The target is 50S ribosomal protein L13 from the Parcubacteria group.

Target sequence: MEPAHITIDATGKSMGRLATQVVRVLLGKHTPEYKRNLQQVCPLVSIEHIDAVRFTGKKLSQKVYRYHTGYMGHLKEIKVKALFAAKPSAVFMHTIRGMLPKNNQRDKLLKNIIFT

Starting antibody Fv, with heavy (HC) and light (LC) chains each numbered sequentially: VH: QVQLVQSGAEVKKPGSSVKVSCKASGYTFTNSEFHWVRQAPGQGLEWMGIIIPRSDNAYYNQRFKGRVTITADESTSTAYMELSSLRSEDTAVYYCARSSVYRPYELYWGQGTLVTVSS VL: DIVMTQTPLSLSVTPGQPASISCRSSQSVVDSNGKTYLHWYLQKPGQSPQLLIYKVSNRASGVPDRFSGSGSGTDFTLKISRVEAEDVGVYYCMQQLNQQLTFGQGTKLEIK

Predicted complex (target, then binder):
């Protein structure tokens, strides 16, 4: 029976390993449907203790996210270190988004992640 | 107050289908998991399947796969269970049960819907 | 499939006496995080099931402290320290691993 709701404890895991684990679950790479290139059922993924995830490395102090807030080139920056301190789930979601295929399914897959 | 109100009792012929509704109020519908569980007269509880509206996915007990369809309609905050090719042994009370996605172990049950299958 | 086996299937108890119900799973109900998804429900006559104990030993809101749960691995126990008339009904253990619910056969509790 394929699981409908998977819970993963983030405590002590690196951000990268946690993200890889979640991406594999969302894409169903461990299922027979994936190997046969069939439409896959995506489980709900609960991440426990995202505030206890390890997000380390020298790039953390230098990394920023850049985005536009409107039309005509209004560029904004957010330092990743500051965002992680305030809202680690947002950093995790940004990481996952960059790891998923850029298609019309990506936003649908991201909806399956919740933080408890 | 959080409530689950199910559709009324039904009497069906063998070979037909039944669709039971479960209207949820007082919940954020997309933060819910809805289970369907049945209980034949004098018997125990039997899980039929789950729908998770956030992921728009339904999962079924293998014993029912092929005969049961579970759906959800966010606009009406209603979950549905349809059982096809009814047999006399499908006579049972059918329950919906809801949990939040955050506390999946805390199920709250509807009042139950009696479905009677008789010739 | 995980099979849940309850013993006894029927229990007749004098008011004020203790009762104990066992539940055994055919395989582990512990998830990859070490959490045990074993719960106890009571179905009183003519009613929907209601949660008593979740995750082995946690009492649900409003459940009297005379109810307690214990166990680990595949063996679990529900205890009622002093049975009262309102405790009559059918008790079910339920596993919720992988979001597939499986119930024990039920234990009918009656007052002697």
């Amino acid at each position: 029976m394929e699981p409908a709701h998977i819970t993963i404890d983030a405590t002590g895991k690196s951000m990268g390993r946690l993200a890889t684990q979640v991406v594999r679950v969302l894409l169903g790479k461990h299922t027979p449907e994936y190997k046969r290139n069939l439409q896959q059922v995506c489980p709900l993924v609960s991440i426990e203790h995202i505030d206890a995830v390890r997000f380390t490395g020298k790039k953390l102090s230098q990394k920023v996210y850049r985005y536009h807030t409107g039309y005509m080139g209004h560029l904004k920056e957010i330092k990743v270190k500051a965002l992680f301190a305030a809202k680690p789930s947002a950093v995790f979601m940004h990481t996952i988004r960059g790891m998923l295929p850029k298609n019309n399914q990506r936003d649908k897959l991201l909806k399956n992640i919740i933080f408890t | 107050q959080v409530q689950l109100v199910q559709s009324g009792a039904e009497v069906k012929k063998p070979g037909s289908s039944v669709k039971v509704s479960c209207k949820a109020s007082g919940y954020t519908f997309t933060n819910s998991e809805f289970h369907w569980v049945r209980q034949a007269p004098g018997q125990g509880l039997e899980w039929m399947g789950i729908i998770i509206p956030r992921s728009d996915n339904a999962y079924y007990n293998q014993r029912f796969k092929g005969r049961v369809t579970i759906t959800a309609d966010e606009s009406t905050s209603t979950a549905y269970m349809e059982l096809s090719s009814l047999r006399s042994e499908d006579t049972a009370v059918y329950y919906c049960a809801r949990s939040s996605v955050y506390r999946p172990y805390e199920l709250y049950w509807g009042q139950g819907t009696l479905v009677t299958v008789s010739s | 499939d995980i099979v849940m086996t309850q013993t006894p299937l029927s229990l007749s108890v004098t008011p004020g006496q203790p009762a104990s119900i066992s539940c055994r799973s055919s395989q582990s109900v512990v998830d990859s995080n070490g959490k045990t998804y074993l719960h106890w429900y009571l179905q009183k006559p003519g009613q929907s099931p209601q949660l008593l104990i979740y995750k082995v030993s946690n009492r649900a809101s409003g459940v009297p402290d005379r109810f307690s749960g214990s166990g680990s691995g595949t063996d679990f126990t529900l205890k009622i320290s002093r049975v009262e008339a309102e405790d009559v009904g059918v008790y079910y253990c339920m596993q919720q691993l992988n979001q597939q619910l499986t119930f024990g056969q039920g234990t009918k509790l009656e007052i002697k």

All structures and effects on binding described here are computed, and none has been measured.

## LC N98M + LC Q99L

With LC N98M + LC Q99L, the antibody is predicted to bind far less tightly than the starting design, which serves as the template. In CDR-L3, LC N98 rests against target P3 and LC Q99 against target H5. The substitutions replace both amides with hydrophobic groups, but the mutant cannot be placed reliably on the target, so the fate of these contacts is unknown. Neither substitution is kept.

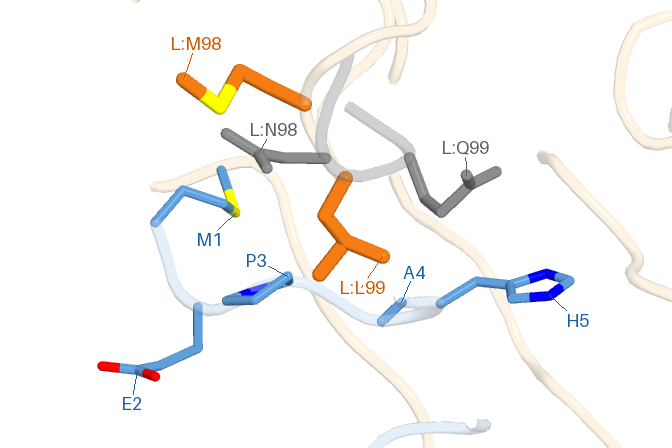
LC N98M + LC Q99L overlaid on the template pose near target M1 to H5, with old side chains gray, new ones orange and target residues blue. In every panel, a dashed line is a polar contact in that particular model; the text goes by what most predictions agree on, which may be fewer bonds.

## HC R54F + HC Y59I

One would expect the HC R54F + HC Y59I mutant to bind much more weakly than the template. In CDR-H2, HC R54 lies against target L44 and I114 and hydrogen-bonds to the K111 backbone, while HC Y59 covers target P3, A4 and V41. Phenylalanine cannot donate that bond, and isoleucine lacks tyrosine's broad ring. Either loss could matter, although no dependable structure confirms this. The template stands.

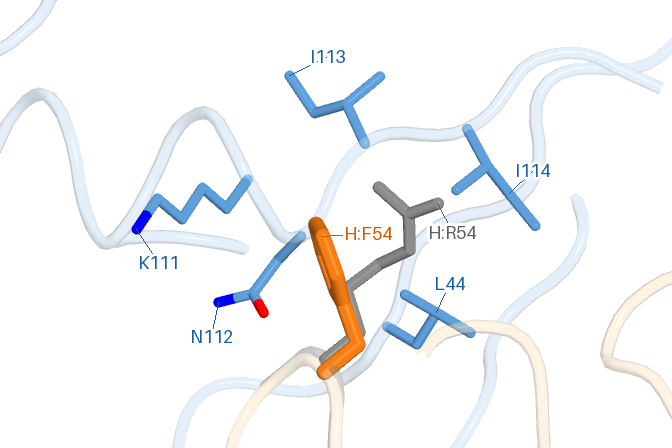
HC R54F overlaid on the template pose beside target L44, K111 and I114.

## HC V101A + LC Y37W

The predicted effect of HC V101A + LC Y37W is reduced engagement of the target. HC V101, in CDR-H3, meets the hydrophobic target residues L44 and I114, whereas LC Y37, in CDR-L1, only grazes target T7. Alanine may leave the hydrophobic patch underfilled, or tryptophan may crowd the strand bearing T7. The mutant's position is too uncertain to decide, and it is set aside.

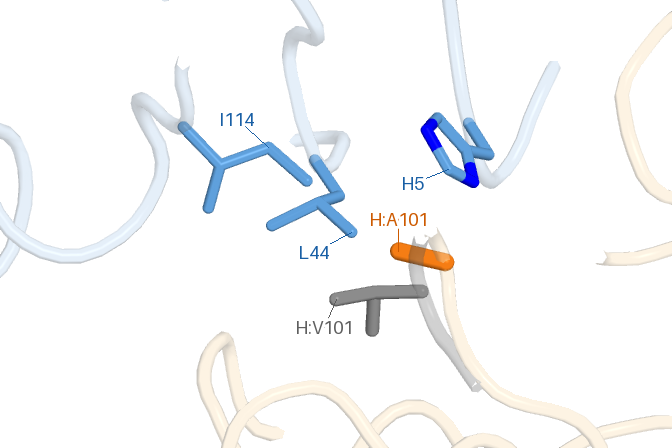
HC V101A superimposed on the template pose, with target H5, L44 and I114.

## HC N57S + LC Q99F

HC N57S + LC Q99F seems to diminish predicted affinity sharply. In the template, HC N57 of CDR-H2 touches target V41 and hydrogen-bonds to the C42 backbone, and LC Q99 abuts target H5. Serine is shorter but can still form hydrogen bonds, while phenylalanine puts a rigid ring in place of a flexible amide. The ring is the more drastic change, but without a reliable pose neither can be blamed. The pair is discarded.

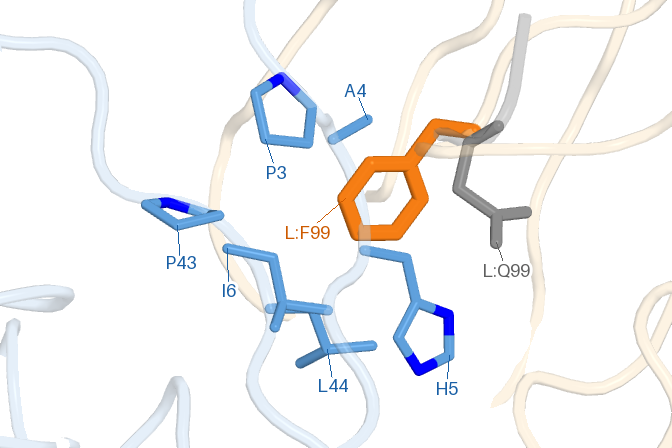
LC Q99F overlaid on the template pose among target P3 to I6, P43 and L44.

## HC I52L + HC Y102V

When it comes to HC I52L + HC Y102V, computed binding gets much worse. HC I52, in CDR-H2, sits against target A4 and L44, and HC Y102, in CDR-H3, against target I114 and T116. Leucine preserves hydrophobicity but moves the branch point, and valine has much less reach than tyrosine. A poorer fit is plausible, though the new contacts are unresolved. The template is unchanged.

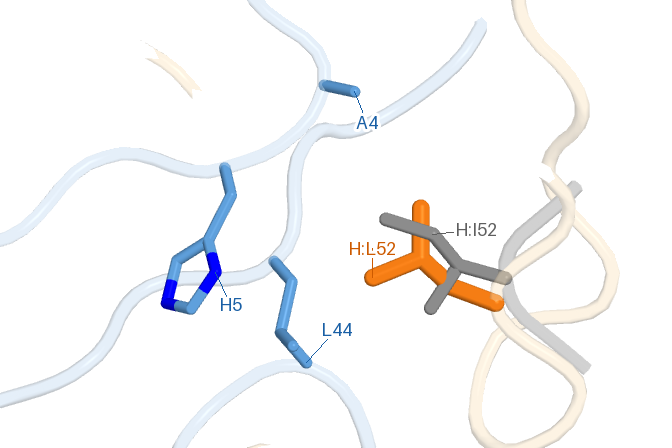
HC I52L beside target A4, H5 and L44.

## HC N57S + LC Q100R

With HC N57S + LC Q100R, the modelled antibody appears to bind far less tightly. The serine facing target V41 and C42 is now paired with a CDR-L3 substitution, where LC Q100 contacts target M1. A long, charged arginine may suit that methionine poorly. However, no trustworthy pose emerges and the substitutions are not tested separately, so the cause stays open. Neither is carried forward.

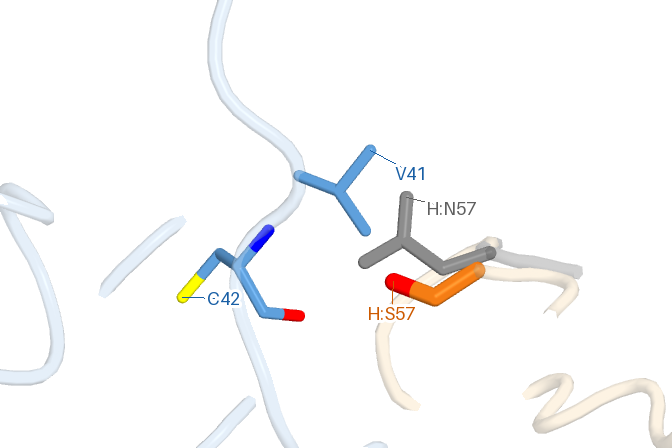
HC N57S superimposed on the template pose next to target V41 and C42.

## HC Y59E + LC N33I

One would expect HC Y59E + LC N33I to weaken binding greatly. LC N33, in CDR-L1, hydrogen-bonds to the backbone of target T7 and D9 and lies against I8 and D9. An isoleucine side chain cannot make such bonds. Glutamate, meanwhile, brings a charge to the nonpolar surface of target P3, A4 and V41, where burial would probably be costly. The mutant has no well-defined placement and is dropped.

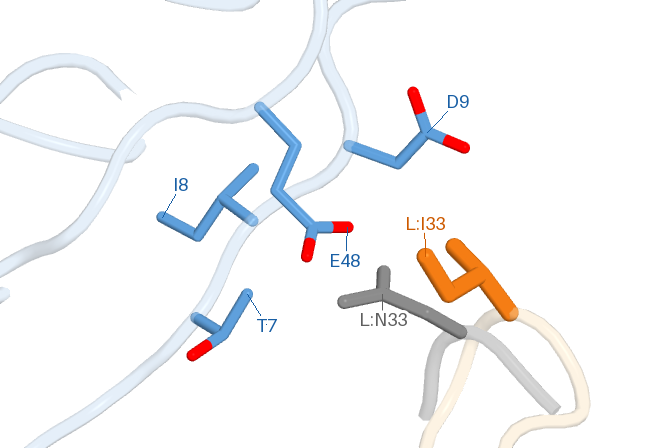
LC N33I overlaid on the template pose near target T7, I8, D9 and E48.

## LC N33Q + LC Q99K

The computed effect of LC N33Q + LC Q99K is a large reduction in target engagement. Glutamine keeps the amide that LC N33 presents to target T7 and D9 but extends it by a methylene, and lysine places a positive charge where LC Q99 meets target H5. Either the length or the charge may be unwelcome, although the complex is too uncertain to show which. The template is retained.

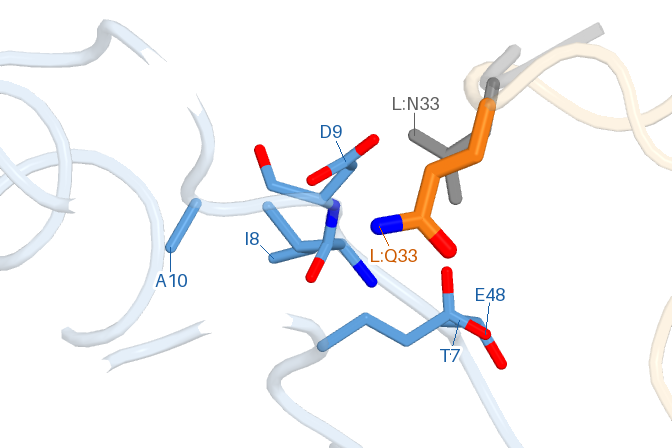
LC N33Q superimposed on the template pose, with target T7 to A10 and E48.

## HC I52Y + HC Y59T

HC I52Y + HC Y59T seems to lower modelled affinity severely. Within CDR-H2, it adds a ring where HC I52 fits against target A4 and L44, and removes the ring spanning target P3, A4 and V41. Crowding at the first site and lost coverage at the second are reasonable inferences, with no reliable geometry to support either. Both substitutions are left behind.

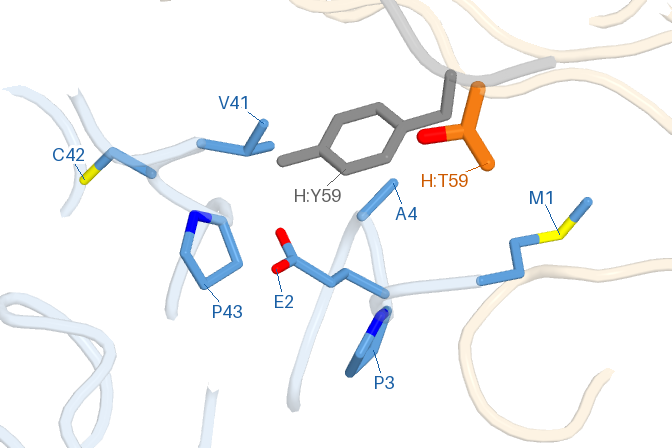
HC Y59T with target M1 to A4 and V41 to P43.

## HC N57D + HC Y102R

As for HC N57D + HC Y102R, predicted binding becomes far worse. Aspartate resembles HC N57 in shape but cannot donate a hydrogen bond, which may matter beside the target C42 backbone. Arginine replaces the aromatic surface on target I114 and T116 with a charged group. Both thus bring charge to uncharged partners, though the resulting contacts cannot be established. The template stays as it is.

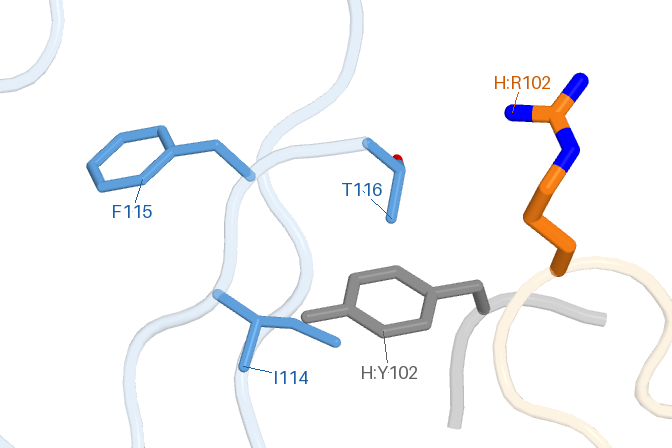
HC Y102R overlaid on the template pose beside target I114, F115 and T116.

## LC N33T + LC Q100L

With LC N33T + LC Q100L, the antibody is predicted to bind far more tightly, and this mutant becomes the template. LC T33 gives up the asparagine's bonds to the target T7 and D9 backbone and simply rests on T7. LC L100 keeps the contact with target M1, now through a hydrophobic side chain suited to methionine.

Elsewhere, LC S32 gains a hydrogen bond to the target T7 backbone, and LC N98 forms a main-chain hydrogen bond with the backbone of target H5. The compact threonine and the leucine may together let the light chain settle better along the target's N-terminal segment, but their shares cannot be separated.

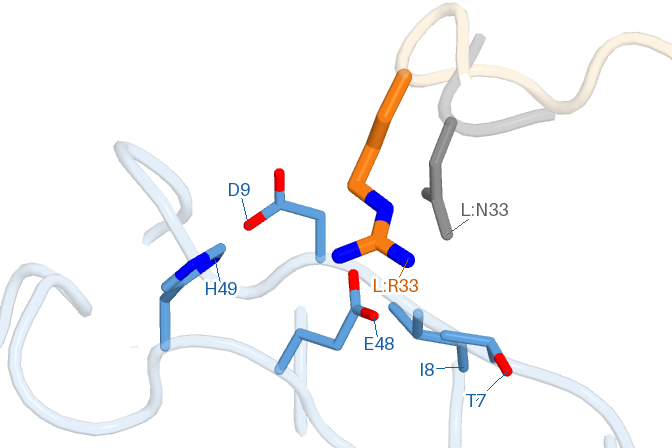
LC N33R, from the mutant described next, overlaid on the starting design's pose near target T7, I8, D9 and E48.

## HC V101Q + LC N33R

One would expect HC V101Q + LC N33R, which is tried just before the threonine mutant above, to bind much more weakly than its template, the starting design. Glutamine brings a polar group to target L44 and I114, and arginine is much longer than the asparagine beside target T7 to D9. No dependable pose is obtained and the pair is discarded, so it is threonine that goes forward at LC 33.

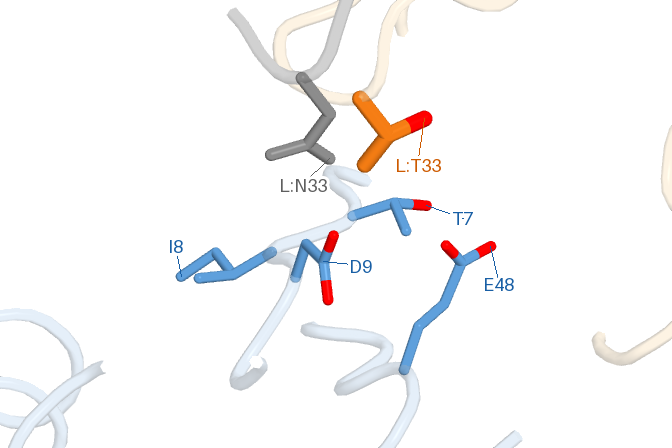
LC N33T, for comparison, beside target T7, I8, D9 and E48.

## HC S55F + HC Y102L

The predicted effect of HC S55F + HC Y102L is greatly reduced engagement relative to the template carrying LC N33T + LC Q100L. HC S55, in CDR-H2, only brushes target N112, and phenylalanine may not fit there. Leucine remains hydrophobic but lacks the flat ring that HC Y102 lays on target I114 and T116. The mutant's contacts are unresolved, and it is not kept.

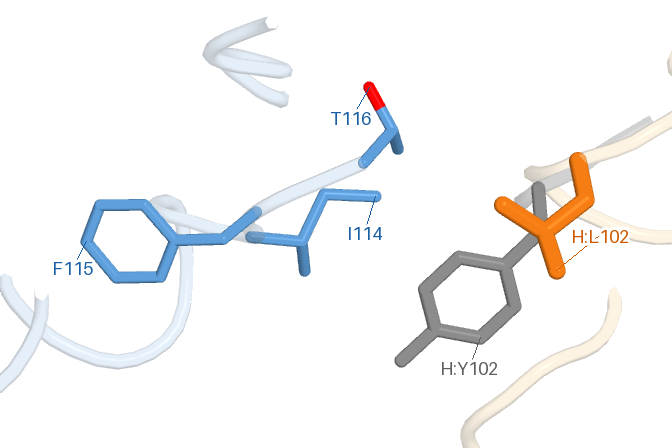
HC Y102L overlaid on the template pose near target I114, F115 and T116.

## HC E33L + HC N57S

HC E33L + HC N57S seems to enhance predicted affinity, and both substitutions enter the template. In CDR-H1, the hydrogen bond from HC E33 to target H5 gives way to leucine packing against target L44, plausibly extending the hydrophobic contact area. HC S57 preserves the contact with target V41 and the bond to the C42 backbone, while HC R54 loses touch with target I114. Serine is therefore tolerated here, suggesting that its earlier results reflect the accompanying substitutions or the older template.

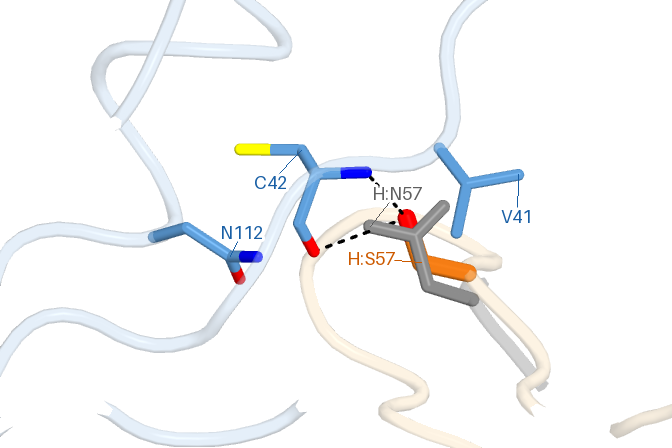
HC N57S with target V41, C42 and N112.

## HC R103N + HC Y105T

When it comes to HC R103N + HC Y105T, computed binding gets better, and the pair is adopted. Neither CDR-H3 position touches the target consistently, before or after. Elsewhere, HC R54 gains packing against target K111, and HC Y102 loses its contact with target T116. These shifts do not clearly explain the gain, which may arise indirectly through loop shape.

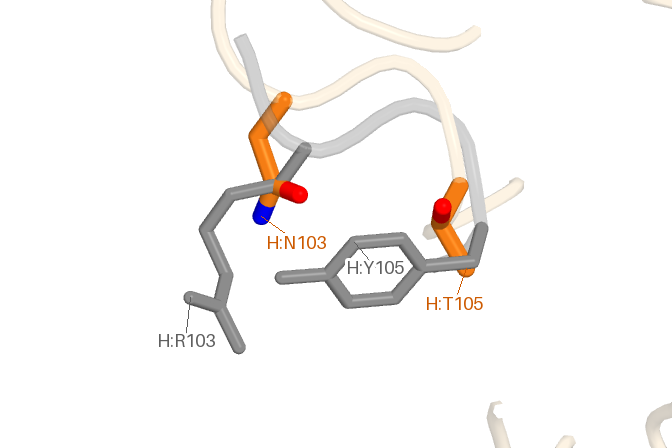
HC R103N + HC Y105T, with no target residue near enough to be drawn.

## HC Y59N + LC Q99Y

With HC Y59N + LC Q99Y, the modelled antibody appears to bind far less tightly. In this template, HC Y59 spans target E2, P3, A4 and V41 and bonds to the P3 backbone. Asparagine only touches A4 and bonds to the E2 backbone. LC Y99 still meets target H5 and adds a hydrogen bond to it. HC I52 gains target A4 but loses P43, while HC L33 and HC R54 lose their packing on target L44 and K111, respectively. The new bonds apparently cannot offset the lost packing, and the template stands.

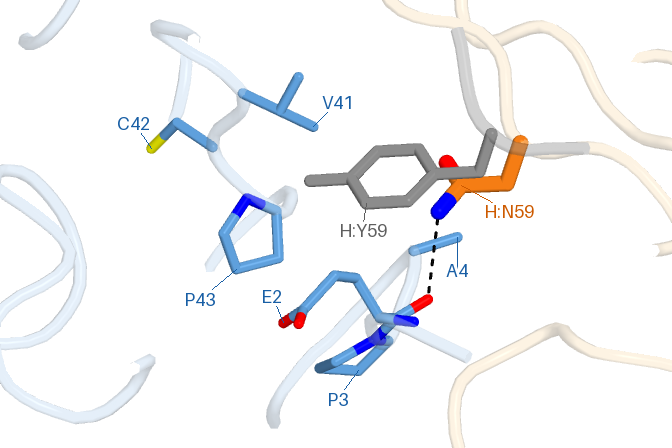
HC Y59N among target E2 to A4 and V41 to P43.

## The resulting design and the target's preferences

The best design carries HC E33L + HC N57S + HC R103N + HC Y105T + LC N33T + LC Q100L and is predicted to bind far more tightly than the starting antibody.

Final sequence: VH: QVQLVQSGAEVKKPGSSVKVSCKASGYTFTNSLFHWVRQAPGQGLEWMGIIIPRSDSAYYNQRFKGRVTITADESTSTAYMELSSLRSEDTAVYYCARSSVYNPTELYWGQGTLVTVSS VL: DIVMTQTPLSLSVTPGQPASISCRSSQSVVDSTGKTYLHWYLQKPGQSPQLLIYKVSNRASGVPDRFSGSGSGTDFTLKISRVEAEDVGVYYCMQQLNQLLTFGQGTKLEIK

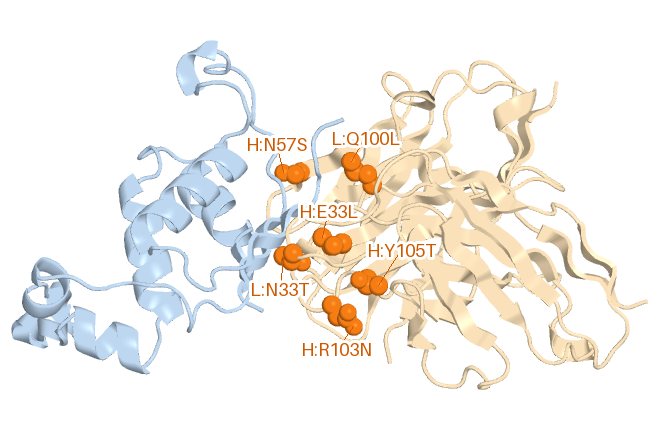
The whole final complex, with the target pale blue, the antibody pale orange and side chains that differ from the start as orange spheres.

Because substitutions come in pairs, preferences at single positions remain inferences. The predictions favor aliphatic side chains at HC 33, HC 52 and HC 101 around target L44, flanked by HC Y59 over target E2 to A4 and V41, and HC Y102 on target I114. Hydrogen-bonding residues edge this patch: HC R54 and HC S57 reach the backbone of target K111 and C42, respectively, and HC S55 meets target N112.

On the light chain, they favor leucine at LC 100 against target M1, glutamine at LC 99 against H5, and a compact threonine at LC 33 against T7. LC S32 and LC N98 bond to the target backbone, and LC K35 forms a salt bridge with target E48.

The predictions disfavor mutants that replace either of those tyrosines or LC Q99, add rings at HC 52 or HC 55, lengthen LC 33, or bring charged or polar groups onto the nonpolar patches. Overall, they favor close hydrophobic packing bordered by hydrogen bonds to the target's backbone.